Reading a minibinder interface on cytochrome b5

The landmark of this site is the histidine of a His-Pro-Gly-Gly loop, which in natural cytochrome b5 coordinates the heme iron. Around it lie short helices rich in acidic and hydrophobic side chains. The binder is an 82-residue protein that presents a β-sheet to this surface. All structures and binding effects described here are computed, and none has been measured.

Target sequence: MAKTYKLEEVAKHNDGRSTWMVIHNKVYDVTKFLEEHPGGEEVLLELAGQDGTEQFEDVGHSTDARSLLDDHYIGDLHEDDVVKEATPKKTQVTTSDSEGSGCTLS

Starting binder: QNFYLLLELKVGGRKLYFFERDYNGKRYFLSVIIKDGIMTIKVRVRDKNGEIKDYEFKVYNYSEDIEYIKRILEKVIEEIEQ

Folding the sequences together gives this model.
Amino acid sequence: MAKTYKLEEVAKHNDGRSTWMVIHNKVYDVTKFLEEHPGGEEVLLELAGQDGTEQFEDVGHSTDARSLLDDHYIGDLHEDDVVKEATPKKTQVTTSDSEGSGCTLS
Amino acid sequence: QNFYLLLELKVGGRKLYFFERDYNGKRYFLSVIIKDGIMTIKVRVRDKNGEIKDYEFKVYNYSEDIEYIKRILEKVIEEIEQ
């Protein structure tokens, strides 16, 4: 049985000493992840204690990305706070091509 | 020995990819940050003794295709290991 957490409890874990986040109605403890990955703290702390699902899906997830998060999974979002799947809508995607050449490794 | 993609994120005009990989008895933690037309690759390497070394690389003409990113990360690891 997975433990459940309300958003108000998740929100208490909003700094570098204890960092939780919600992705697809699942709760993850990413505190150790932040310590291990350089450059991640600034960005992930912006989502600390919050639902980051939109940010996670917006980049075009690979099937492997979700399974790798399982190492940080601690429970599910409580049913009172679950975000139900919305009615499907057509998604418009606008992209810009990158131009130029050059690669510098430091 | 494949890269493990842990997270793909888009936050505040930045795209981020976080990878991990075991290589040559070491653990690699790799962060790819794309902002303002620059791909910054930050690497933390933990060796068998637990010692940490950090590296940073910048790529200016890049693709956001995940297989391309993995190929760049392979080159980065080769540079670190030489």

At the outset, the binder's first two strands lay hydrophobic side chains against target Phe33, Val43, Leu44, Phe56 and Leu68, while its third and fourth cover the stretch from Glu35 to Gly39, including that histidine, His37. Each variant is compared with the parent sequence, meaning the best design so far, and all substitutions are in the binder.

The L5V+K58P variant is probably indistinguishable from the parent sequence in predicted binding. On the first strand, Val5 keeps leucine's contact with target Ala65 and adds Asp64, so a smaller aliphatic group seems adequate here. Binder position 58 has no lasting contact as lysine or proline.

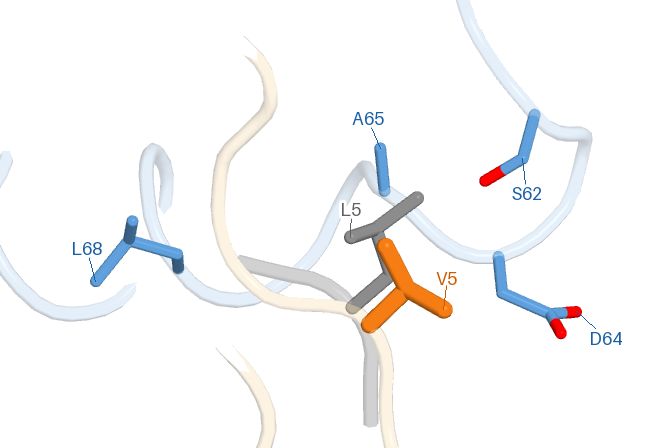
L5V beside target Asp64 and Ala65, with the old side chain gray, the new one orange and target residues blue. In every panel, a dashed line is a polar contact in that particular model; a bond that most other predictions lack is treated as absent in the text.

Swap in L16E+F18M+F29N and the predicted binding becomes far weaker, with no reliable placement of the binder. In the parent, binder Leu16 rests on target Val43, Phe18 on Phe33, His37, Gly40 and Leu44, and Phe29 on Glu36 and His37. Putting a charge and an amide in place of greasy side chains plausibly undoes this packing, though the individual effects cannot be separated.

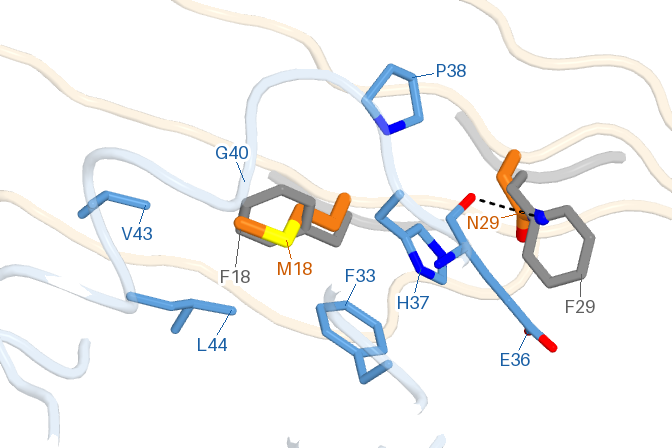
F18M and F29N with target Phe33, Glu36, His37 and Leu44.

The V11F+K42V+Y60G variant is predicted to bind more weakly than its parent. The contacts do not explain why: binder Phe11 adds target Glu46 and Leu47 to valine's Val43 and Gln55, and binder Val42 adds Gly39 to lysine's Pro38. Gly60 lies in a binder loop with no steady target contact, so any cost there would be indirect.

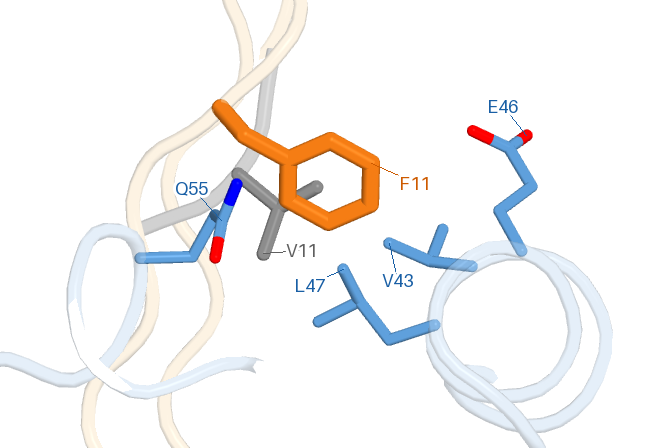
V11F among target Val43, Glu46, Leu47 and Gln55.

For R14K+R44H+R46N, the prediction is that binding deteriorates. Binder Lys14 keeps the salt bridge to target Glu46 but leaves Val43. On the fourth strand, His44 still touches target Pro38 but lacks arginine's hydrogen bond to the Glu35 backbone, and Asn46 gives up the salt bridge to Glu36. Long, basic side chains probably suit this acidic rim, although no single arginine is shown to be essential.

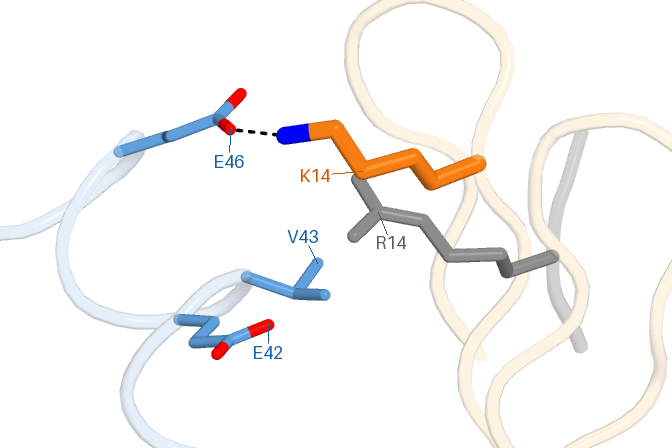
R14K near target Glu42, Val43 and Glu46.

With L5P+L6V built in, the target is expected to find the binder an essentially unchanged partner. The leucines sat against target Ala65, Phe33 and Leu68, whereas Pro5 only grazes Asp64 and Val6 brushes Ala65, Arg66 and Leu68. Binder Glu8 gains a hydrogen bond to target Ser62 and Lys10 a contact with Asp58, which may compensate.

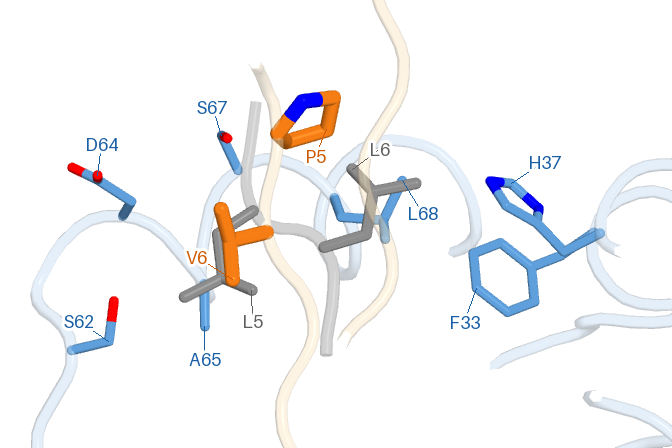
L5P and L6V with target Phe33, Asp64, Ala65 and Leu68.

Relative to the parent sequence, E8S+Y60K is predicted to bind about the same. Binder Glu8 lay against target Val59 and hydrogen-bonded to the Ser62 backbone; Ser8 instead pairs backbone to backbone with Glu57, apparently an even trade. Binder position 60 again makes no steady contact.

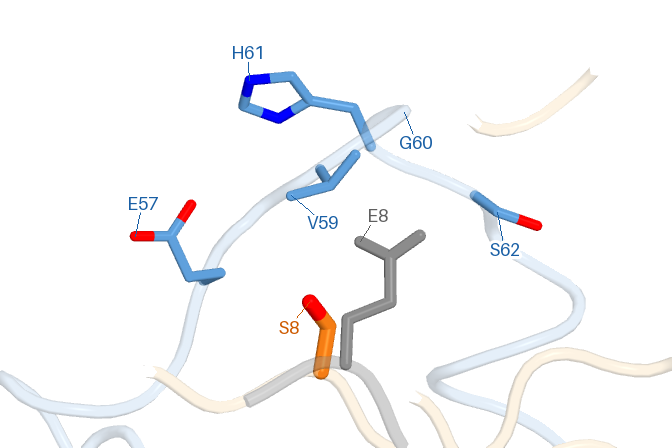
E8S beside target Glu57, Val59 and Ser62.

The K10L+I33N variant is probably looser than the parent in the model. Binder Lys10 made a main-chain hydrogen bond with target Gln55, but Leu10 only skims Gln55 and Val59. On the third strand, Asn33 loses isoleucine's contact with target Gly39, whose exposed backbone offers a flat seat for a nonpolar group. Either loss could account for the decline.

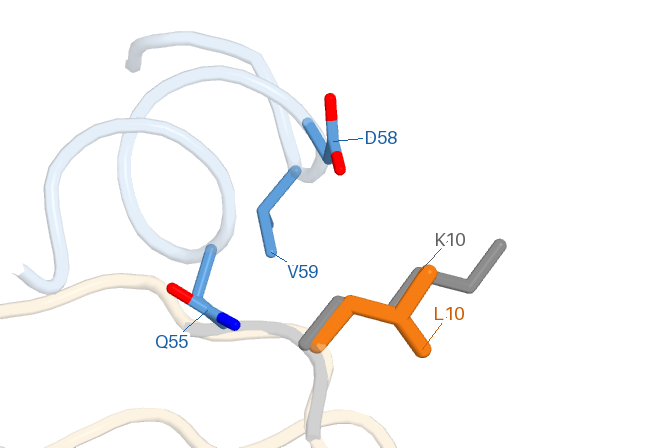
K10L near target Gln55, Asp58 and Val59.

Introduce F19Q+E20L+L30Q and the binder ends up far weaker in the prediction, with no dependable bound arrangement. Binder Glu20 had hydrogen-bonded to target His37, despite sitting near the like-charged Glu36, and leucine's side chain cannot do that. Yet the E8S+Y60K variant lost that bond without evident cost. Binder Phe19 and Leu30 hardly reach His37 and may mainly support the binder's own core, where glutamines would fit poorly.

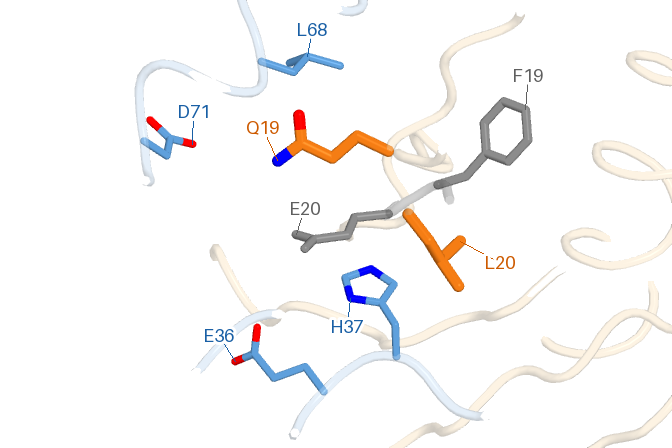
E20L and F19Q, overlaid on the parent's pose, with target Glu36 and His37.

The E8A+L9F+F18M variant should, by the calculation, bind on par with its parent. Binder Phe9 extends leucine's contacts with target Leu44 and Phe56 to Met21, Ile23, Leu47 and Gln55, revealing a sizeable hydrophobic pocket. Meanwhile binder Met18 keeps Phe33 and His37 but leaves Gly40 and Leu44, and Ala8 keeps Val59 while swapping the Ser62 bond for backbone pairing with Glu57. Gains and losses may cancel.

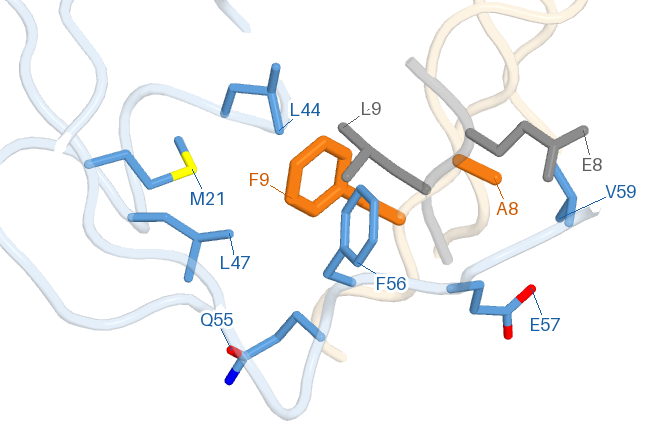
L9F and E8A with target Met21, Leu44, Leu47, Phe56, Glu57 and Val59.

With Y17F+K58P+N61D, predicted binding holds steady. None of these binder positions has a persistent target contact before or after, which fits the result. Near target His37, binder Phe19 gains a backbone hydrogen bond as Glu20 loses its own bond.

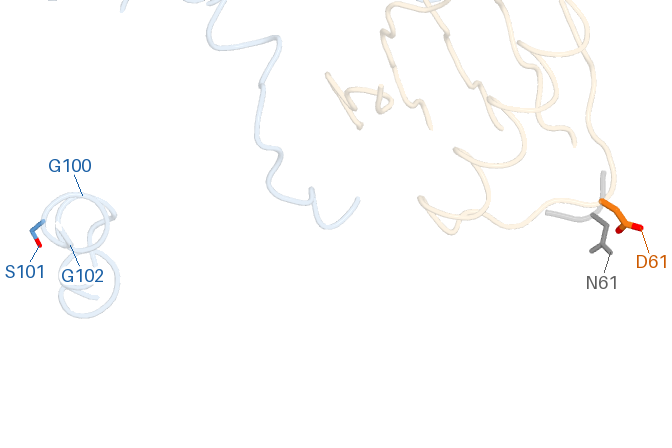
N61D with target Gly100, Ser101 and Gly102.

Engineer in F18L+K42Y and the target is predicted to find a tighter partner. Binder Leu18 retains target Phe33 and His37 but releases Gly40 and Leu44, and neighbouring Leu16 now reaches Gly40. Binder Tyr42 covers target Pro38 and Gly39, where lysine touched only the proline. An aromatic ring suits such a flat turn, but valine made the same contacts in a variant predicted to be weaker, so coverage alone is not a sufficient explanation. Binder Arg14 also gains a salt bridge to target Glu42, while Arg46 loses its bridge to Glu36. Both substitutions enter the parent sequence, and the credit is shared.

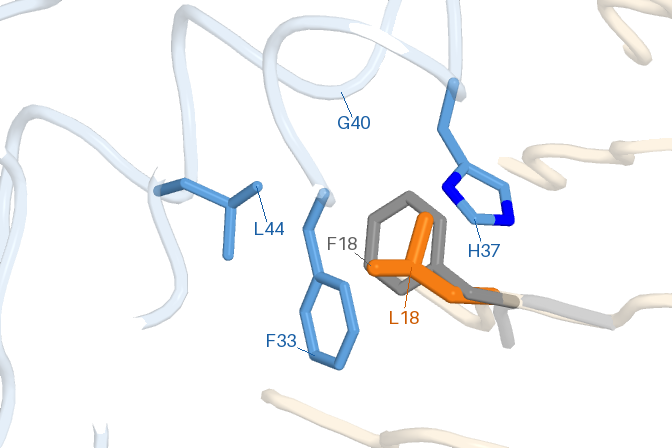
F18L among target Phe33, His37, Gly40 and Leu44.

Against this new parent, L9F+L30Q is predicted to bind worse. Binder Phe9 again reaches deep, adding target Met21, Ile23 and Leu44 while leaving Gln55, but binder Tyr4 loses target Leu68 and Arg14 loses Glu42. Binder position 30 only brushes His37 with either residue. Since Phe9 was tolerated earlier and both variants carrying Gln30 decline, the glutamine is the likelier culprit, though unproven.

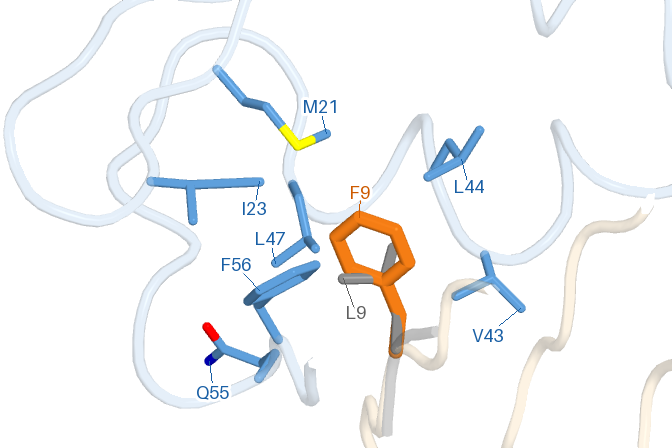
L9F among target Met21, Ile23, Leu44, Leu47 and Phe56.

The E8R+F29I+S63Y variant is probably looser than its parent in modelled binding. Binder Arg8 turns a like-charge encounter with target Glu57 into a salt bridge but leaves Val59. Binder Ile29 keeps His37 and loses Glu36, and Tyr63 has no steady contact. The whole binder shifts, gaining backbone bonds to target Asp64 and Arg66 while binder Leu6 and Leu16 come off target Phe33 and Leu44. The lost packing may outweigh the new polar contacts.

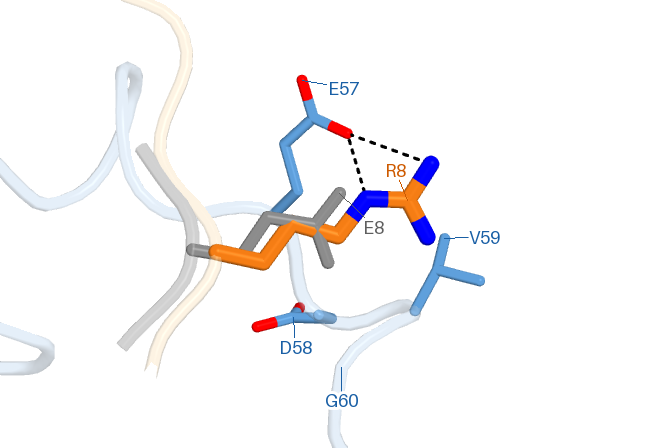
E8R beside target Glu57 and Val59.

Swap in L5P+L6V+L9M and the binder is expected to come out stronger. Binder Met9 keeps leucine's contacts with target Leu47, Gln55 and Phe56 and reaches Met21 and Gly52, as a flexible, unbranched chain can. Binder Pro5 moves from target Val59 to Ser67 and forms a backbone hydrogen bond with Leu68, while Val6 keeps Phe33 and Leu68 and adds a backbone bond to Ser67. Binder Glu20 and Leu30 also hydrogen-bond to His37. L5P+L6V was neutral earlier, which points toward Met9, but the background differs and the pair now sits differently. All three join the parent sequence.

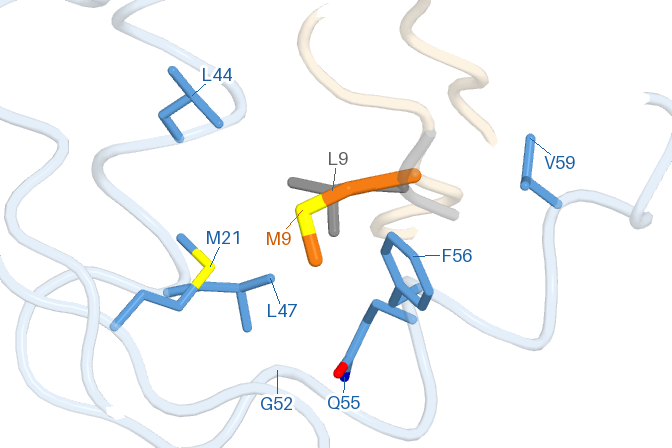
L9M among target Met21, Leu47, Gly52, Gln55 and Phe56.

The L7F+F29Y+E79R variant is expected to show weaker binding than this parent. Binder Phe7 spreads from target Phe56 to Ile23, Phe33, Leu44 and Leu69, but binder Tyr4 and Pro5 lose their hold on target Ser67 and Leu68. The ring may be levering the start of the strand away. Binder Tyr29 keeps phenylalanine's contacts, and Arg79, on the binder's helix, has no steady ones.

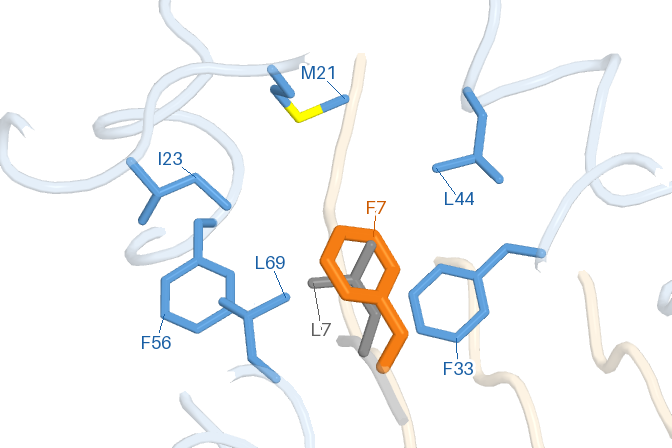
L7F among target Ile23, Phe33, Leu44, Phe56 and Leu69.

For F29Y+I72R, computed binding stays about level. Binder Tyr29 lies against target Glu36 and His37 just as phenylalanine does, and helix position 72 makes no lasting contact. The hydroxyl thus seems tolerated, which strengthens the suspicion of Phe7 in the preceding variant.

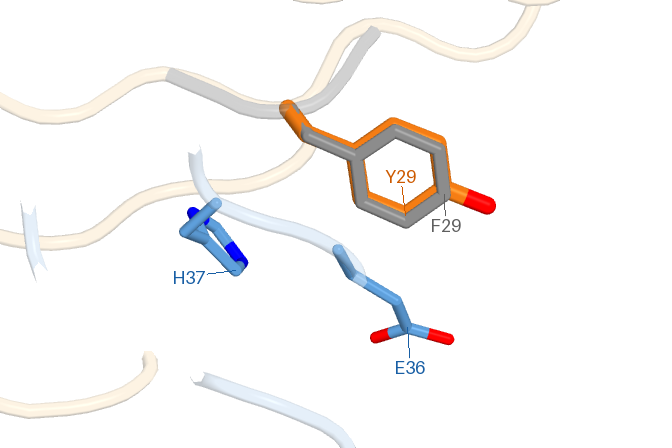
F29Y beside target Glu36 and His37.

The best design overall carries L5P+L6V+L9M+F18L+K42Y. It is predicted to bind far better than the starting binder, with a confidently modelled interface.

Final binder: QNFYPVLEMKVGGRKLYLFERDYNGKRYFLSVIIKDGIMTIYVRVRDKNGEIKDYEFKVYNYSEDIEYIKRILEKVIEEIEQ

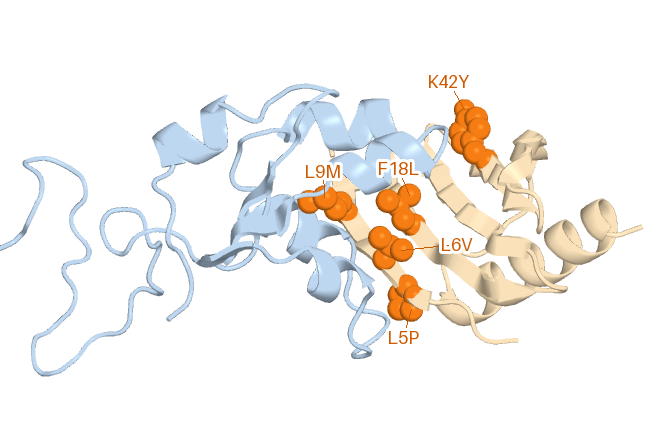
The final complex, with the target pale blue, the binder pale orange and side chains that differ from the start as orange spheres.

The predictions favor a binder that meets this target's hydrophobic patch with moderately sized nonpolar side chains: methionine at binder position 9 toward target Met21, Leu47 and Phe56, leucine at 7, 16 and 18, and valine at 11. Backbone hydrogen bonds from binder Pro5, Val6 and Lys10 tie the first strand to target Leu68, Ser67 and Gln55. Over the target's histidine loop, the predictions favor an aromatic residue at binder position 29, tyrosine at 42 and isoleucine at 33, with Glu20 beside His37 and arginines at 14, 44 and 46 along the acidic rim.

They argue against polar replacements at binder positions 16, 29 and 33, glutamine at 19 or 30, and removing the arginines together. Phenylalanine at 7, 9 or 11 broadens contact, yet no variant carrying it is predicted to improve. Because the substitutions come in groups, these preferences are inferences about combinations more than rules for single residues.